Q: The target is an SCP2 domain-containing protein from Alphaproteobacteria.

Target sequence: MVDDILEELRNRSGDLRSLNASVRFLLGQEGEVIRVDGRASPISITREDGDSDCTIRISPENLQKLINGKLNPMLAFTMGKLKVEGSMGVAMKLAQLLDD

Starting binder: MYYTEDEDGNPAGLSPALKYGDYNFEVALLKKEDYLLVTVFVFDKDNNEVSIYESELDLSGGEYDIDLSELESKLPKEIIEFVEETIIEFLENN

Computed backbone of the complex, before any changes:
């Protein structure tokens, strides 16, 4: 489940080159993490936790929908399916890069 | 306008992206029993920064009682007019 999502994000790494920031996804209630570091070259996408410019709290199922273009990030935020701590601009930039 | 529902069956909608000067904006709506959640997303042209403006509208007062005063202090009149039109369209279909 989380490893499938990690691989899907890594397959999208080319779309994330302009991020220039770091984002951690907190997946569900079990505390699983995926961290994307867009300041690294090449971009770092790992299961290792660390300090990030923002934290996105989202279920694994909803993150997978975002990655696959099946859930609009603005609607996800508005419906409460996605919650952001820290930089909202970074969070929405990442989400829009994934939506494209 | 794109229409969907949250997990409780509450109607939700998203406007097309529209340009205002060097910015793009979209309006997201979520209709609850007695109020409407209004969220306006404003992006610069490079999508490097986003501003989010939120408001709740009381629906118990009737359809033409759309009070956007909280947003009017923060957003240009042209965006407010589009937000109002979007709300009317959404409520007519939900």
């Amino acid at each position: 489940m989380v490893d499938d999502i990690l691989e899907e994000l890594r397959n999208r790494s080319g779309d994330l080159r302009s991020l220039n920031a770091s984002v951690r996804f907190l997946l569900g209630q079990e505390g699983e993490v995926i961290r994307v570091d867009g300041r690294a070259s090449p971009i770092s996408i790992t299961r290792e936790d660390g300090d990030s410019d923002c934290t996105i709290r989202i279920s694994p199922e909803n993150l997978q929908k975002l990655i696959n273009g099946k859930l609009n990030p603005m609607l996800a935020f508005t419906m409460g399916k996605l919650k952001v701590e820290g930089s909202m601009g970074v969070a929405m930039k990442l989400a829009q890069l994934l939506d494209d | 306008m794109y229409y969907t529902e949250d997990e409780d069956g509450n109607p939700a909608g998203l406007s097309p992206a529209l340009k205002y000067g060097d910015y793009n904006f979209e309006v997201a709506l979520l209709k609850k029993e007695d109020y409407l959640l209004v969220t306006v997303f404003v992006f610069d042209k490079d999508n490097n920064e986003v501003s989010i403006y939120e408001s709740e509208l009381d629906l118990s007062g009737g359809e033409y009682d759309i009070d956007l005063s909280e947003l009017e202090s923060k957003l240009p009149k042209e965006i407010i007019e589009f937000v109002e039109e979007t709300i009317i369209e959404f409520l007519e279909n939900n």

A: All structures and effects on binding here are computed estimates, untested by experiment.

Q: Round 1 makes E7->D, L14->K and F41->H in the binder. Is that favourable for binding?

A: It is predicted to be strongly unfavourable. Originally, L14 rests against target L75 and F41 against target M74 and F77, while E7 only grazes target K81. The variant has no reliable bound arrangement. Putting polar groups against greasy side chains is a likely cause, though no single substitution can be blamed.

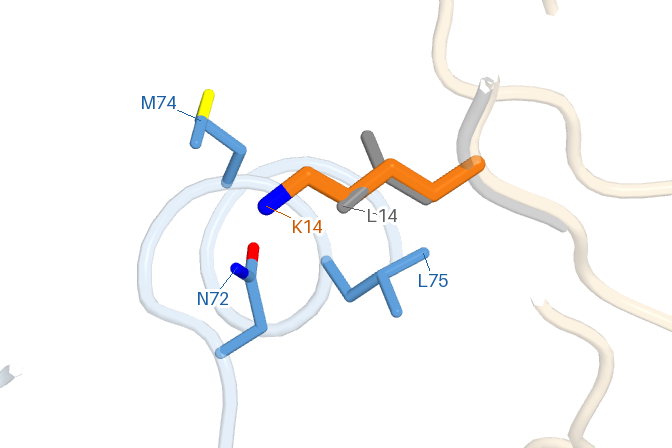
L14->K overlaid on the earlier pose, with the old side chain gray, the new one orange and target N72, M74 and L75 blue. Dashes in these pictures mark polar contacts in a single prediction; the description keeps to bonds found in a majority of the models.

Q: Is binding gained or reduced with F41->Y alone in round 2?

A: Sharply reduced, by prediction. Tyrosine adds just a hydroxyl to the ring that meets target M74 and F77, yet the binder can no longer be placed with confidence. That nonpolar patch may lack the room or a hydrogen-bond partner for it.

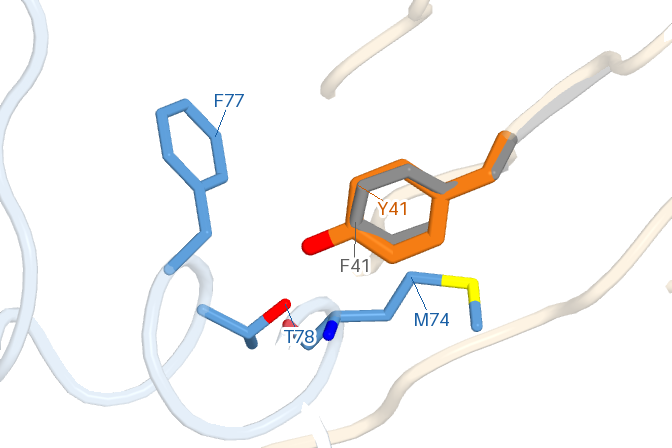
F41->Y overlaid on the earlier pose, beside target M74, F77 and T78.

Q: Would round 3, with A28->H, L30->M and I52->M, be preferred over the current lead?

A: No, the lead is expected to bind far better. Its A28 sits against target T78, L30 brushes T78 and M79, and I52 meets target F77 and M88. No convincing complex emerges for the variant. Histidine may crowd the space alanine fits, but either methionine could also contribute.

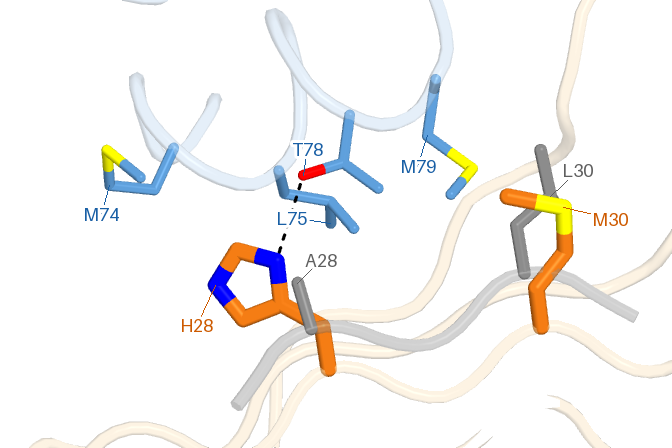
A28->H and L30->M with target M74, L75, T78 and M79.

Q: In round 4, which binds more tightly, T39->S or the current lead?

A: They look equivalent in the predictions, so T39 stays. Threonine hardly reaches target T78, whereas serine, one methyl smaller, hydrogen-bonds to it. The new bond may merely replace one to water.

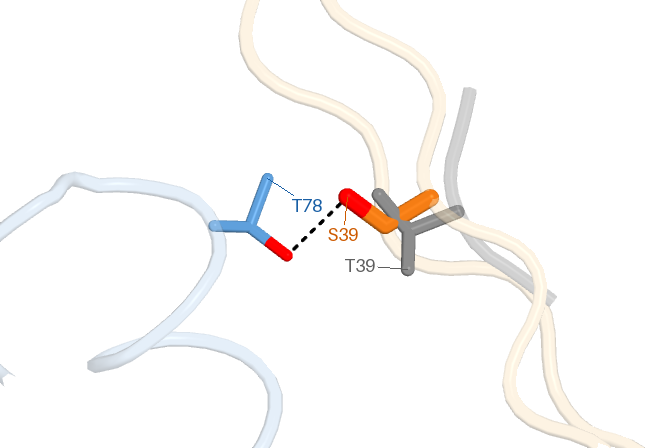
T39->S with target T78.

Q: Is T4->M favourable or unfavourable in round 5?

A: Neither; it is modelled as neutral and is not kept. Threonine skims target L75, while methionine reaches target L71, L75 and M79, and binder E7 gains a salt bridge to target K81. The contacts do not explain why this brings no benefit.

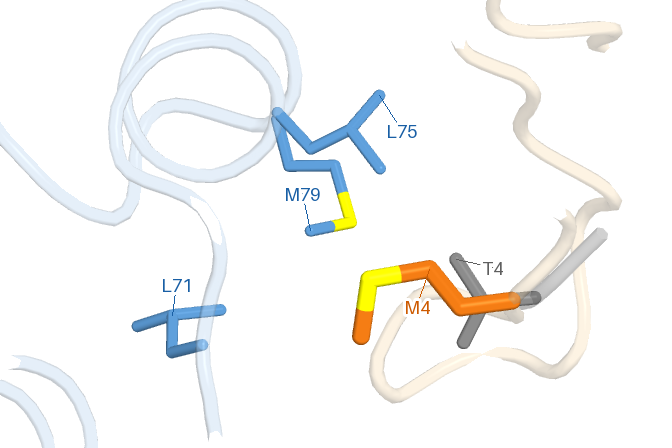
T4->M with target L71, L75 and M79.

Q: Does A28->V gain or lose binding in round 6?

A: Predicted binding is about unchanged, so the starting design remains the lead. Valine keeps alanine's contact with target T78 and adds M74, while binder T4 settles against target L75. A slightly larger nonpolar side chain seems tolerated here.

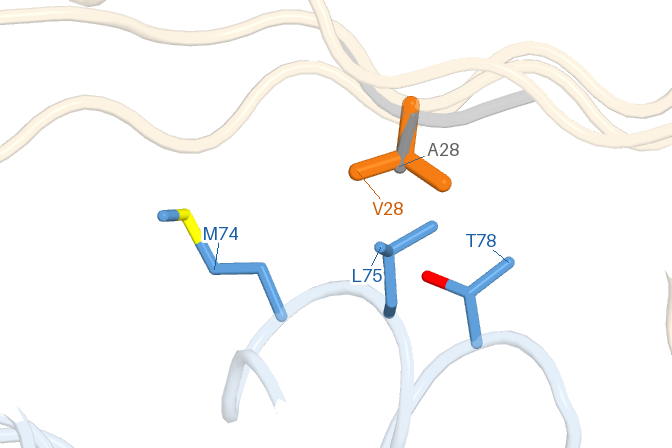
A28->V with target M74, L75 and T78.

Q: Would E49->F, in round 7, be preferred over the current lead?

A: Yes, it is predicted to bind far better and becomes the lead. The glutamate, in a loop, has no lasting target contact; phenylalanine lies against target M88, G89 and M92. Glycine's lack of a side chain plausibly leaves room for a ring between the methionines. The gain comes despite binder N48 losing its hydrogen bond to target K93, and binder V50 and I52 losing contact with target M92 and M88, respectively.

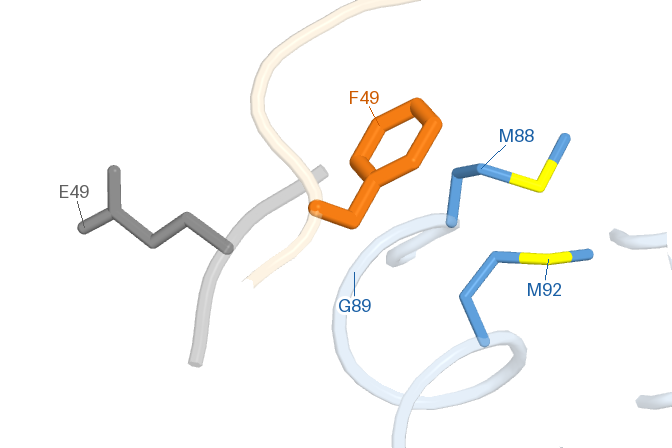
E49->F with target M88, G89 and M92.

Q: Round 8 combines L30->N, F41->L and N48->Q. Which binds more tightly, variant or lead?

A: The current lead, by a wide computed margin. There, L30 contacts target M79, F41 contacts target M74, F77 and M92, and N48 has no stable partner. The variant finds no dependable placement. Losing the ring at 41 or making position 30 polar could each weaken the packing.

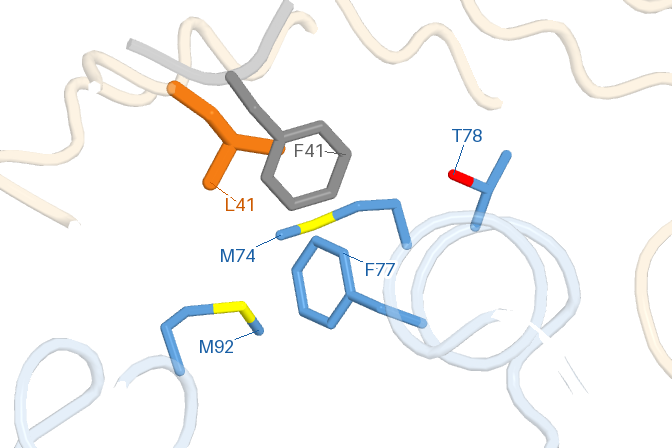
F41->L with target M74, F77, T78 and M92.

Q: Are F41->I, F43->I and N48->M favourable in round 9?

A: They are strongly unfavourable in the prediction. The two rings share a strand, with F41 against target M74, F77 and M92 and F43 against target M74 and Q96; N48 makes no steady contact. How the variant would bind is uncertain. Shorter, branched isoleucines probably cannot cover the same surface, though their effects are not isolated.

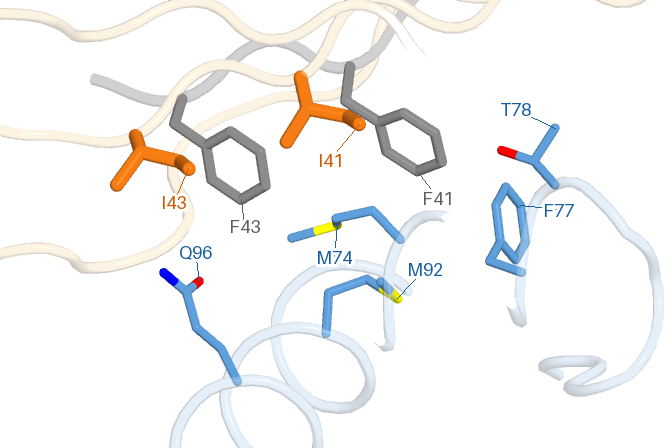
F41->I and F43->I with target M74, F77, T78, M92 and Q96.

Q: Is binding gained or reduced with D6->G, A12->I and E26->V in round 10?

A: Reduced, as modelled. Glycine gives up the contact D6 makes with target M79, and binder L30 loses M79 too. Position 12 still meets target M79, and position 26 still meets target M74. Thinner coverage of M79 may account for the decline.

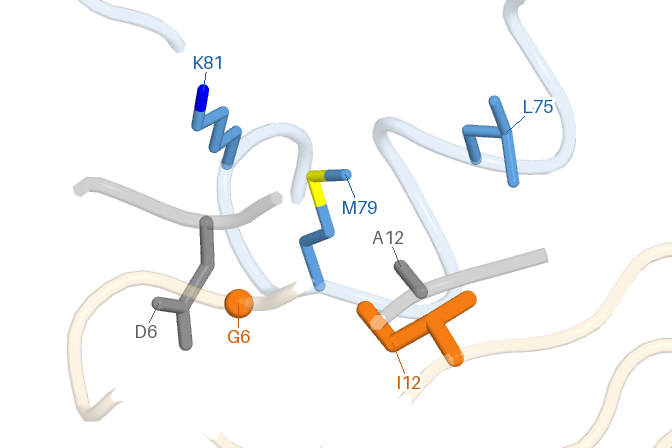
A12->I and D6->G with target L75, M79 and K81.

Q: Would F49->S be preferred in round 11?

A: No, the current lead is expected to bind far better. Serine retains target M92 but loses M88 and G89. Elsewhere, binder I52 shifts from target F77 to M88, binder T39 and E54 pick up F77, and binder T4 loses target M79. These rearrangements apparently cannot replace a broad hydrophobic ring.

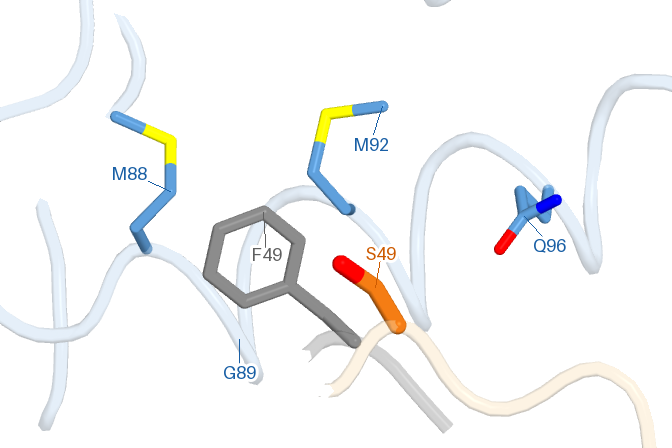
F49->S with target M88, G89, M92 and Q96.

Q: Compare round 12's E26->D, N47->D and F49->A with the current lead: which binds more tightly?

A: The lead does, by prediction. Alanine at 49 keeps only target M92, position 26 stays on target M74, and position 47 trades a glancing contact with target Q96 for one with K93. Binder I52 again moves from target F77 to M88, and binder T4 loses target M79. The missing ring is the likely cost, though the contacts leave unclear why the drop is smaller than with serine.

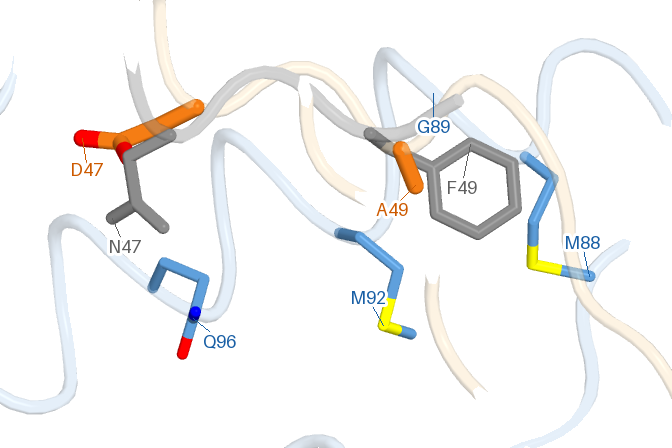
F49->A and N47->D with target M88, G89, M92 and Q96.

Q: Is L29->A favourable or unfavourable in round 13?

A: It looks neutral in the model and is not carried forward. Both side chains lie at the margin of target T78, suggesting that leucine's bulk adds little to the interface.

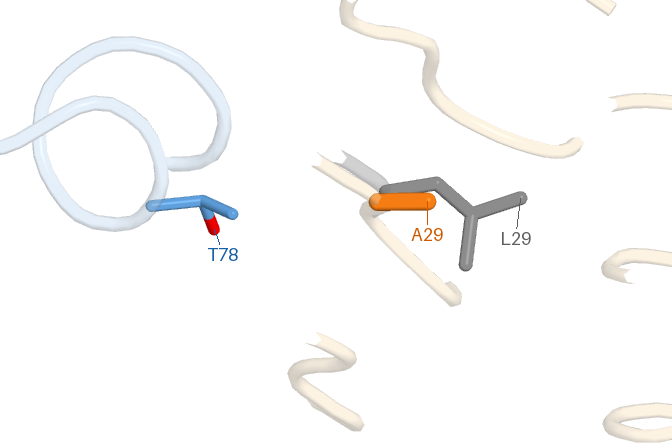
L29->A with target T78.

Q: Round 14 brings A28->W, L30->W and F43->Y. Is binding gained or reduced?

A: Predicted binding falls steeply. In the lead, A28 meets target T78, L30 meets target M79, and F43 meets target M74 and Q96. The variant yields no trustworthy complex. Two tryptophans may overfill this stretch, although the added hydroxyl at 43 could matter too.

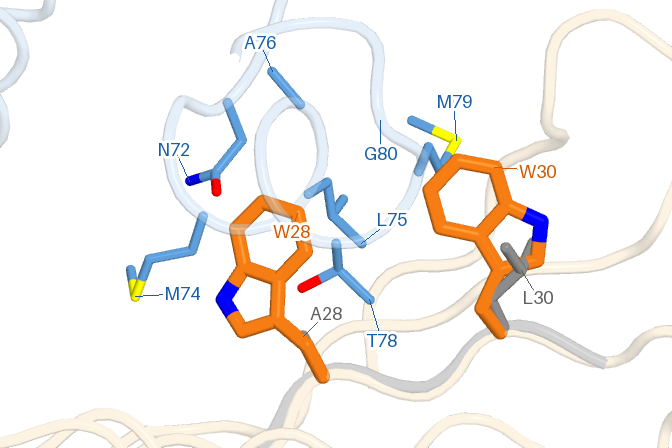
A28->W and L30->W overlaid on the earlier pose, near target M74, L75, T78 and M79.

Q: Would E26->Y, T39->S and V83->T be preferred in round 15?

A: Yes, the variant is predicted to bind better, and all three pass into the current lead. Tyrosine contacts target M74, as glutamate did, and serine turns a marginal contact with target T78 into a hydrogen bond. Position 83, in a binder helix, has no steady target contact either way. Since T39->S alone looks neutral in the starting design, an aromatic ring against methionine is a plausible source of the gain, but nothing isolates it.

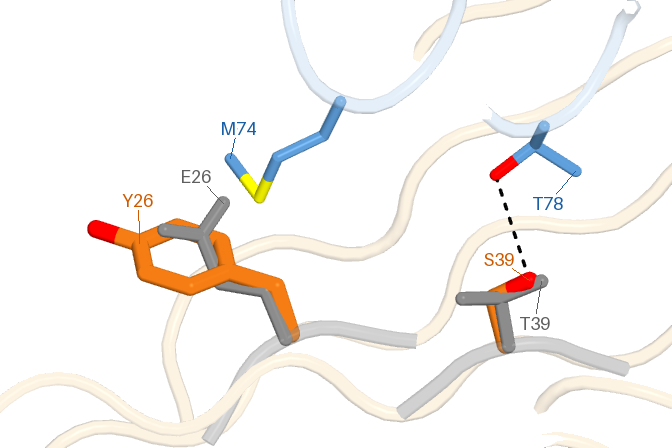
E26->Y and T39->S with target M74 and T78.

Q: In round 16, which binds more tightly, F41->K or the current lead?

A: The lead, by a large predicted margin. Phenylalanine covers target M74 and F77, whereas lysine leaves no credible binding arrangement. Burying a charge there is probably costly, on top of losing the ring.

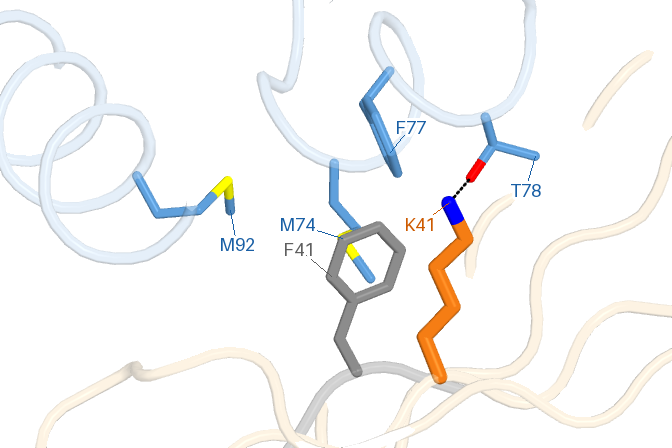
F41->K with target M74, F77, T78 and M92.

Q: Which design is best overall?

A: The round 15 design, carrying E26->Y, T39->S, E49->F and V83->T. It is predicted to bind far better than the start, with a confidently modelled interface.

Final sequence: MYYTEDEDGNPAGLSPALKYGDYNFYVALLKKEDYLLVSVFVFDKDNNFVSIYESELDLSGGEYDIDLSELESKLPKEIIEFTEETIIEFLENN

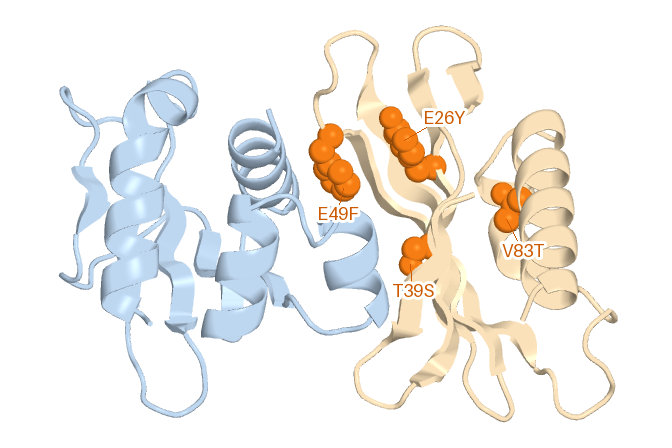
The final complex, with the target pale blue, the binder pale orange and side chains that differ from the start as orange spheres.

Q: What does this target want from a binder?

A: The predictions favour aromatic, hydrophobic cover for its methionine-rich helices. Binder F49 on target M88, G89 and M92 gives the clearest gain, while binder F41 covers target M74 and F77 and binder F43 covers target M74 and Q96. Every variant replacing F41 fares far worse, even with tyrosine alone.

Around those rings, binder Y2 and L14 meet target L75, binder T4, D6, A12 and L30 surround target M79, and binder I52 meets target F77. Alanine or valine suits binder position 28. Binder Y26 and S39 are favoured as part of a set with T83.

The predictions argue against polar or charged groups at 41, small side chains at 49 and, less certainly, bulky ones at 28. Extra contacts alone, as with binder M4 or V28, need not improve predicted binding.